Substitutions at the interface of a minibinder with MauD

The target was the thioredoxin domain of the methylamine utilization protein MauD from Methylorubrum extorquens, with the sequence: PDVGDAAPTFDLPDHSGAMVRIGGPSALKRPTLLMFTAPTCPVCDKLFPLIKSIARAEKFSVVMISDGQPDEHQRFLAKHELGDIRYVVSAEVGMAFQVGKIPYGVLLDPEGVIRAKGLTNTREHLESLLEADKS

Its binding site combined loops, strand residues and helical surface. The binder was an 82-residue miniprotein that began as: SAEEKLKKILEFFKEGTFPSVFYEADKYYEKGDYKKAFELLKKFIEKYPNFKEILEKNYKKEEVKKIFELLDEIIKELEKLQ

Co-folded model of the target and the binder:
């Protein structure tokens, strides 16, 4: 799917076992930042404080979509406090959004339409992605 | 050799591919378990047959073509050993 398309939809458990809806209308009626990452990716680890700051501001719902082995996720979650971030493990979501490289961001509007997407290798890349919300 | 071709495939993906299978396969490769490393990659590609097209959106098309040619060569080499 491309910018302007409705995102694919999923209902999956997050790290706590609570169900998360990806795509479709937002229950909180706000935009959603999807961050495709891996627990073993150093760039993703480096960006985590910014992702957490975005989540704390409560302007965006933040869902991290990851892939890897259970012990890798457990170590990541032990190292980082997620706060309001929802953490979902699914290669299938990544393939549906056609994500090949990480870290990768997808910005959804409150109706679940893709507003921006792209690699977020730096703080500036991620910040630029979020500015698409203002258009 | 199959091992050398596998190394080239894994080096291409070291730079942060979303599916973690490449990272996991690289771990087996570094331990010398080349068969396990390749089996992980083969199973993933069979499960997601559109993966080549996904990579072509994120990497240069000629690089992706070469990688899949190496995968095919490894498959053919392993079939001859059976």
């Amino acid at each position: 799917p491309d910018v302007g398309d409705a995102a694919p939809t999923f209902d999956l458990p997050d790290h706590s076992g609570a169900m998360v809806r990806i795509g479709g209308p937002s229950a909180l009626k706000r935009p959603t930042l999807l961050m495709f990452t891996a627990p073993t990716c150093p760039v993703c680890d480096k960006l985590f404080p910014l992702i957490k700051s975005i989540a704390r501001a409560e302007k965006f719902s933040v869902v991290m979509i990851s892939d890897g082995q259970p012990d890798e996720h457990q170590r990541f979650l032990a190292k980082h406090e997620l706060g309001d971030i929802r953490y979902v493990v699914s290669a299938e979501v990544g393939m549906a959004f056609q994500v090949g490289k990480i870290p990768y961001g997808v910005l959804l509007d409150p109706e679940g339409v893709i507003r921006a997407k792209g690699l977020t290798n730096t703080r500036e890349h991620l910040e630029s992605l979020l500015e698409a919300d203002k258009s | 050799s199959a091992e050398e071709k596998l190394k080239k495939i894994l080096e291409f993906f070291k730079e942060g591919t979303f599916p973690s299978v490449f990272y996991e396969a690289d771990k087996y490769y570094e331990k010398g378990d080349y068969k396990k490393a390749f089996e992980l990659l083969k199973k993933f590609i069979e499960k997601y047959p559109n993966f080549k097209e996904i990579l072509e959106k994120n990497y240069k098309k000629e690089e992706v073509k070469k990688i899949f040619e190496l995968l095919d060569e490894i498959i053919k080499e392993l079939e001859k050993l059976q």

On the target, the site took in loop residues A38 and T40, a polar region from D67 to E72, a helical patch from A91 to M95, and the loop from Q98 to I102. All structures here were computed models of the complex, and all binding outcomes were predictions drawn from them, not measurements.

In the starting model, a binder loop formed backbone hydrogen bonds from G16 to target I102 and from F18 to target G100, while binder S20 hydrogen-bonded to target D67 and G68. Binder P19, F44, Y48, F51 and I54 gathered around target M95. Each candidate was made from, and compared with, the best design so far, termed the parent. Substitutions always refer to the binder.

Owing to G16A and I54L, the complex was predicted to weaken. Binder G16 had bonded to the backbone of target I102, and binder I54 had rested against target M95 and Q98. The candidate could not be placed reliably, so the cause remained unclear, and the parent was kept.

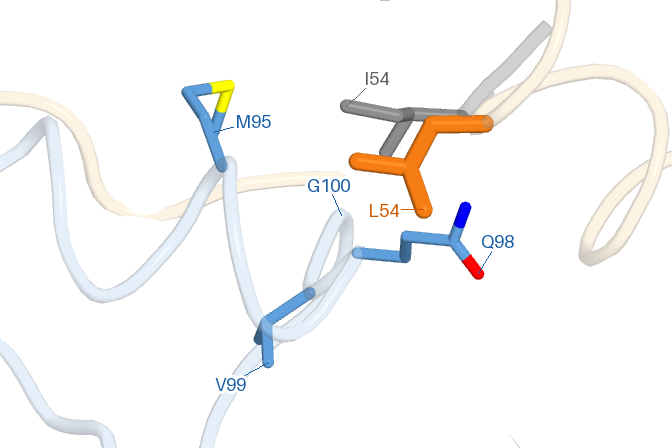
I54L is overlaid on the parent's pose near target M95, Q98, V99 and G100, with the old side chain gray, the new one orange and target residues blue. Throughout, dashed lines are the polar contacts of just the one model drawn; a bond that most other predictions lack is treated as absent in the text.

P19F with S20R seemed to help binding in the model. Binder position 19 still touched target M95. The arginine kept serine's backbone hydrogen bond to target D67 and reached further, hydrogen-bonding to target T40 and forming a salt bridge with target E72, although binder K27 lost its own bridge there. A long cationic side chain plausibly suited this acidic region. The candidate became the parent.

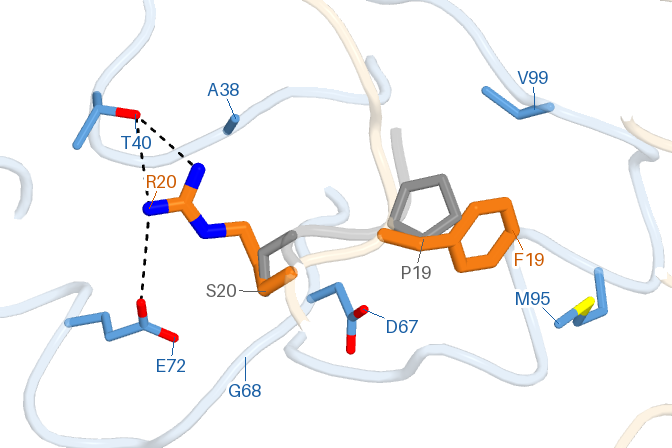
S20R and P19F are shown with target T40, D67, E72 and M95.

The predicted affinity conferred by F19P and I54H exceeded that of the parent. The restored proline touched target A91 as well as M95. Histidine preserved isoleucine's contacts with target M95 and Q98 and added a hydrogen bond to the backbone of target V99, which an aliphatic side chain cannot make. That bond may have contributed, though neither change was isolated. Both were carried forward alongside binder R20.

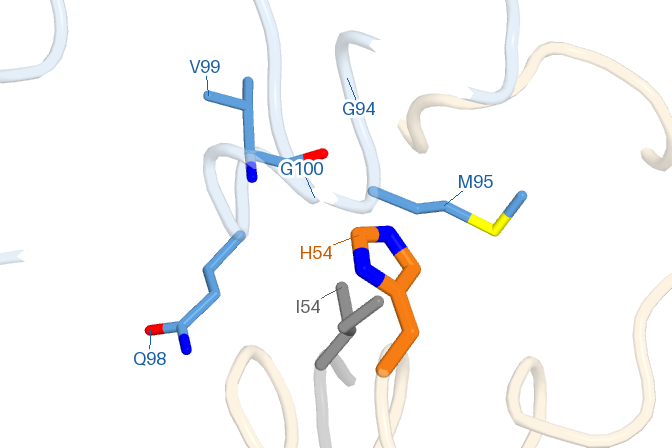
I54H is shown beside target M95, Q98 and V99.

Grafting F18L and H54T onto the parent greatly loosened its modelled grip on the target, and no dependable pose emerged. Binder F18 had lain against target S66, D67, G94, G100 and I102, while binder H54 had bonded to target V99. Leucine may have filled the first space poorly, and threonine may have been too short for the second. Neither was retained.

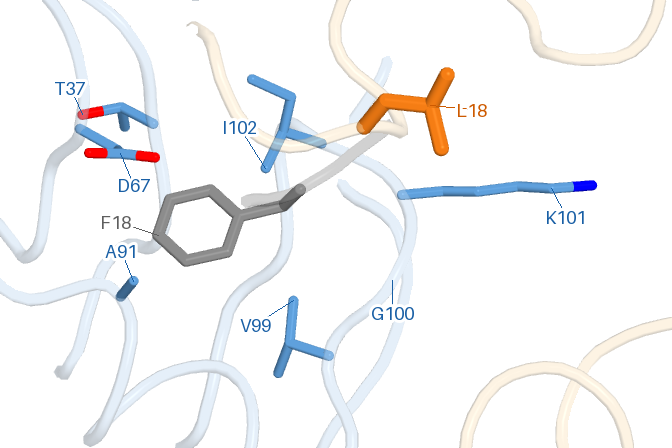
F18L is superimposed on the parent's pose among target D67, V99, G100 and I102.

Once G16S and R20S were introduced, the computed interaction weakened. Binder S16 kept the backbone bond to target I102 and added packing there. Binder S20 hydrogen-bonded to target D67 and G68 but gave up arginine's contacts with target A38, T40 and I102. The shorter reach at position 20 offered a likely explanation, and the parent stood.

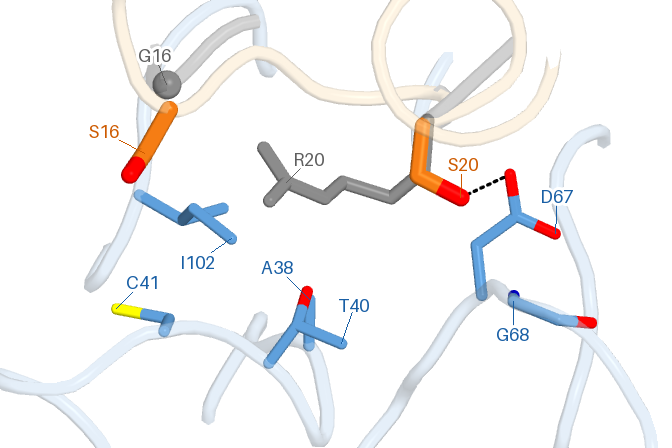
R20S and G16S are shown with target A38, T40, D67 and I102.

Y48H with F68Y registered as a predicted gain in affinity. Histidine lay against target E92 and M95 as tyrosine had, but without the hydrogen bond to E92, and binder F51 regained contact with target M95. Binder position 68 had no stable contact with the target before or after. These contacts did not clearly account for the gain. Both substitutions passed into the new parent.

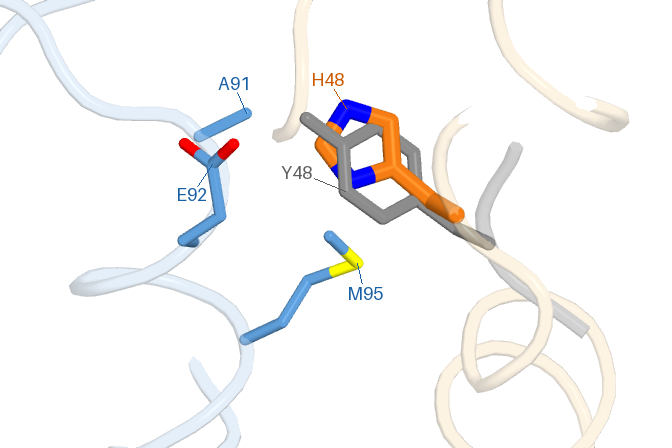
Y48H is shown next to target A91, E92 and M95.

With P19R and H54Q, the modelled complex became much weaker, and the candidate, which had no credible placement, was dropped. Binder P19 had contacted target A91 and M95, and binder H54 target M95, Q98 and V99. Exchanging two compact rings for flexible polar chains may have cost both loop rigidity and packing around the methionine.

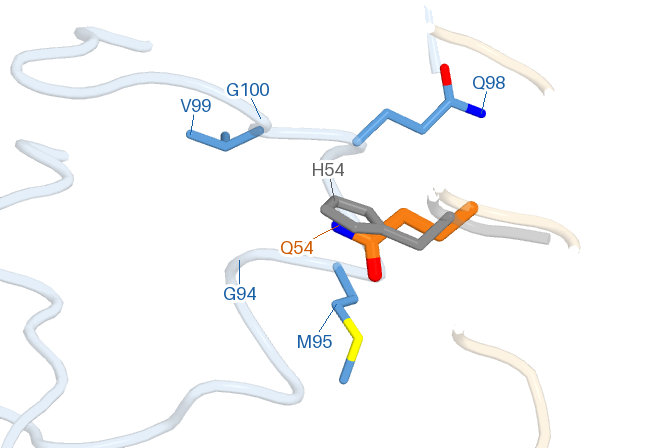
H54Q is laid onto the parent's pose near target M95, Q98 and V99.

P19F combined with R20S appeared to hurt predicted binding severely. Phenylalanine retained proline's contacts with target A91 and M95, whereas serine again failed to reach target A38, T40 and I102. Since P19F had earlier been part of an improvement, suspicion fell mainly on the loss of arginine, although phenylalanine may have added to the cost. The parent was unchanged.

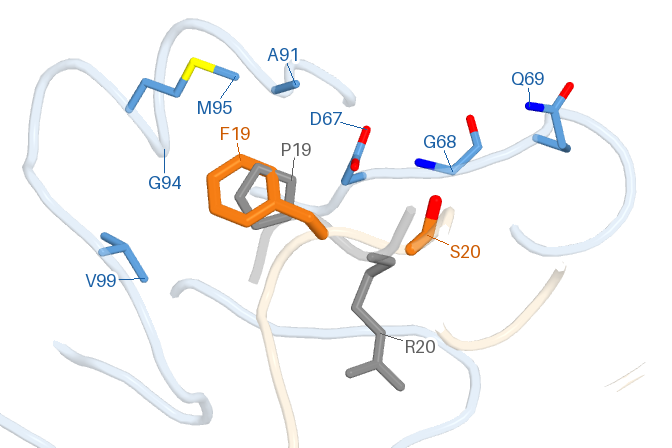
R20S and P19F are shown with target D67, G68, A91 and M95.

The affinity expected from F18K and R20Y trailed far behind that of the parent, and the pair was discarded. With no trustworthy pose, only the former contacts offered clues. Lysine put a charge where an aromatic ring had met target G94 and I102, and tyrosine removed the guanidinium group of the arginine that had lain along target D67 and bonded to T40.

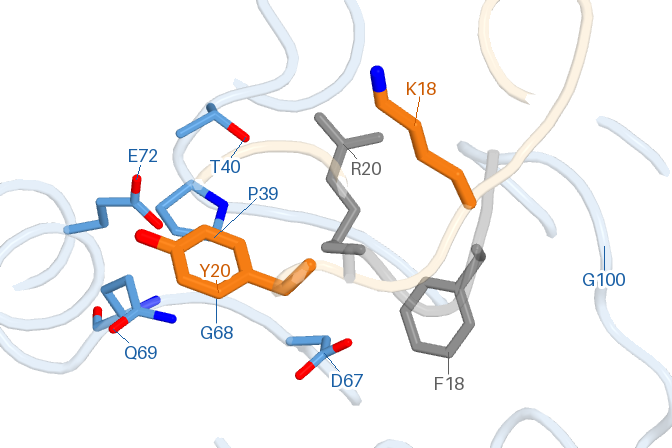
F18K and R20Y are overlaid on the parent's pose near target T40, D67, E72 and G100.

Adding K27Y and N58Q to the parent sharply loosened its predicted hold and left the binding mode unresolved. Binder K27 had by then recovered its salt bridge with target E72, which tyrosine could not reproduce, while binder N58 had only grazed target Q98 and G100. Loss of the charge pair was one possible cause. Neither change was kept.

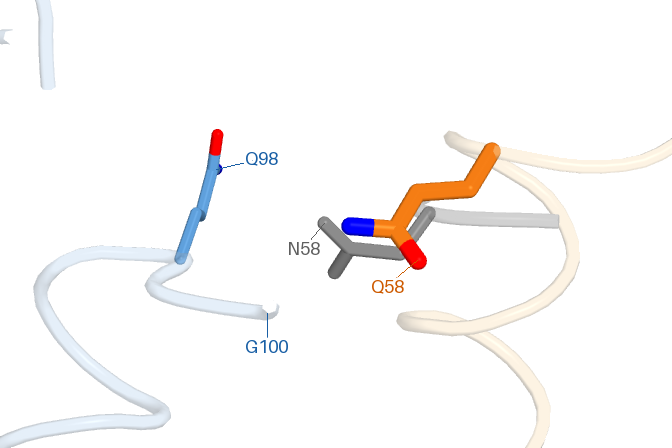
N58Q is superimposed on the parent's pose beside target Q98 and G100.

After K47Q and H48Y were introduced, the interaction was predicted to weaken. Glutamine lost lysine's marginal contact with target E92, removing a positive charge near that carboxylate. Tyrosine lay against target A91 and M95 instead of E92 and M95. The result was consistent with a preference for histidine at binder position 48, though it did not isolate one, and the parent remained.

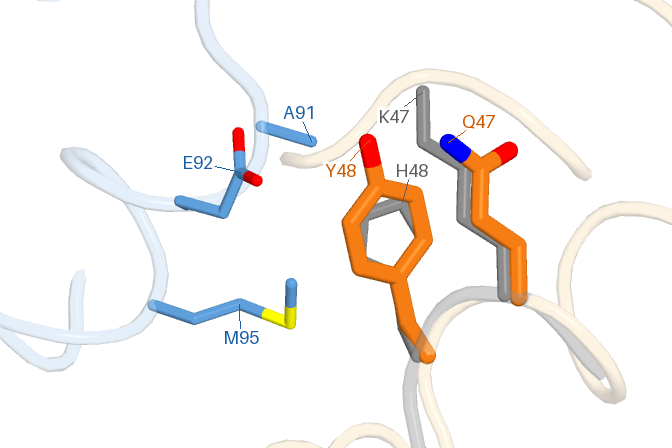
H48Y and K47Q are shown with target A91, E92 and M95.

H48Q with H54F signalled a large loss of computed affinity and was not adopted. Glutamine kept contact with target M95 but not E92. Phenylalanine touched target M95, Q98, V99 and G100, yet could not hydrogen-bond to the V99 backbone, and binder P19 and Y23 lost their packing against the target. An aromatic ring alone was perhaps insufficient at binder position 54.

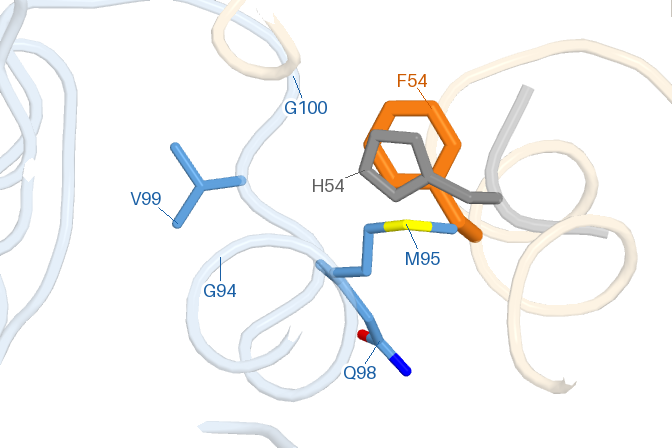
H54F is shown among target M95, Q98, V99 and G100.

As a result of R20K and E24Q, the predicted complex weakened markedly. Lysine stayed against target A38 and D67 but lost the hydrogen bond to target T40 and the contact with I102. Glutamine looked benign, removing a like charge near target E72 and bonding to target Q69. This suggested that arginine offered reach and hydrogen-bonding geometry beyond its charge. The parent was retained.

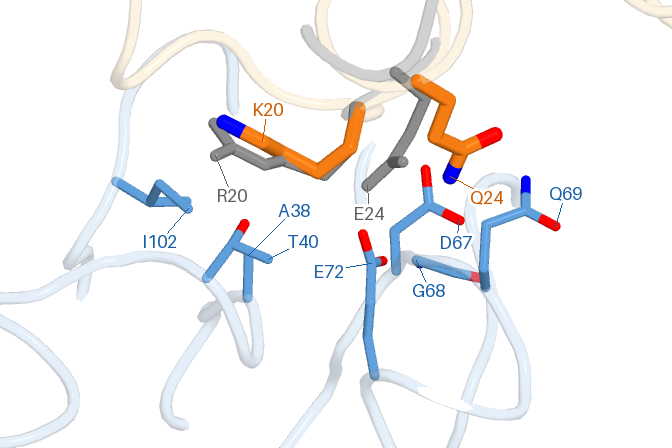
R20K and E24Q are shown with target T40, D67, Q69, E72 and I102.

Y23K together with H54I seemed to harm modelled binding greatly. Lysine only brushed target T40, against which tyrosine had rested. Isoleucine kept target M95 and Q98 but lost both the packing and the backbone hydrogen bond at target V99. Either loss could have mattered, and the candidate was set aside.

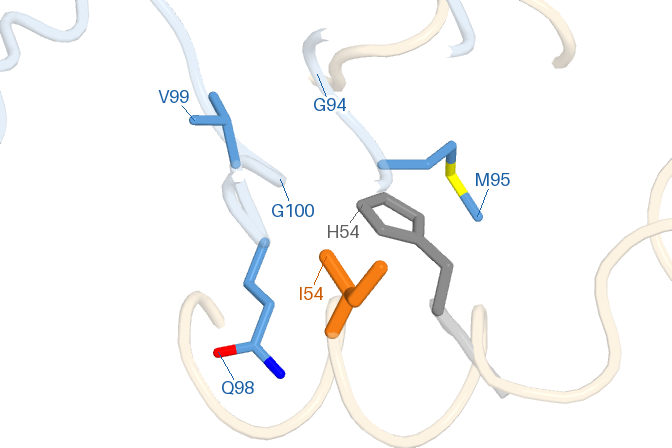
H54I is shown near target M95, Q98 and V99.

The affinity computed for H48Y and F51E fell far short of the parent's, and the candidate was rejected without a reliable pose. Binder H48 and F51 had both contacted target M95. Glutamate would be a poor partner for that nonpolar side chain and might also have disturbed the binder's own packing.

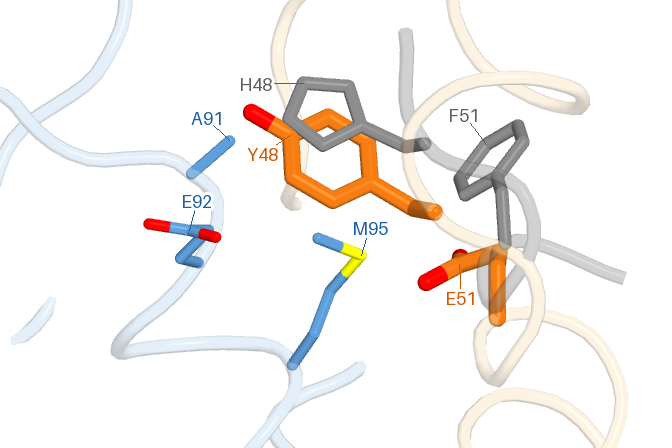
H48Y and F51E are laid onto the parent's pose by target A91, E92 and M95.

Placing N50F and F51W on the parent greatly weakened its predicted grip. Binder N50 had scarcely reached target M95, whereas binder F51 had sat against it. The larger rings may have crowded this patch, but no convincing pose was available to confirm it, and neither substitution was kept.

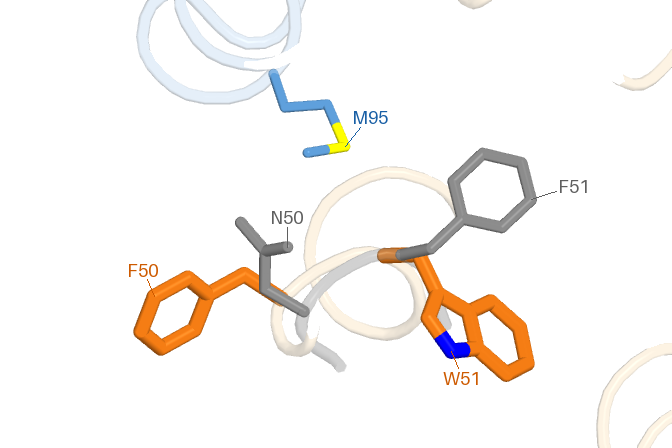
F51W and N50F are overlaid on the parent's pose beside target M95.

The best design overall was therefore the sixth candidate, which carried S20R, Y48H, I54H and F68Y and was predicted to bind far better than the starting design. Its modelled interface was well defined, and its sequence was: SAEEKLKKILEFFKEGTFPRVFYEADKYYEKGDYKKAFELLKKFIEKHPNFKEHLEKNYKKEEVKKIYELLDEIIKELEKLQ

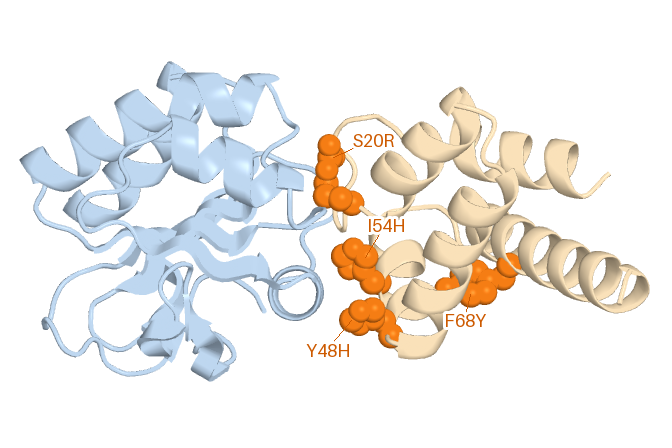
The whole final complex is shown with the target pale blue, the binder pale orange and the side chains that differ from the start as orange spheres.

Taken together, the predictions favored a binder loop held by backbone hydrogen bonds from G16 and F18 to target I102 and G100. Within that loop they favored phenylalanine at 18, proline at 19 against target A91 and M95, and arginine at 20 spanning target D67 and T40. Around target M95, the preferred binder residues were histidine at 48, phenylalanine at 51 and histidine at 54, the last combining packing with a hydrogen bond to the backbone of target V99. Binder Y23 against target T40 and binder K27 paired with target E72 appeared worth preserving.

The predictions disfavored shortening or replacing binder R20, even with lysine, and exchanging binder H54 for either nonpolar or other polar side chains. They also went against a smaller or charged residue at binder position 18, and a charged or bulkier one at 51. Because every candidate carried two substitutions, these preferences remained inferences, best supported at positions 20 and 54, where several different pairings pointed the same way.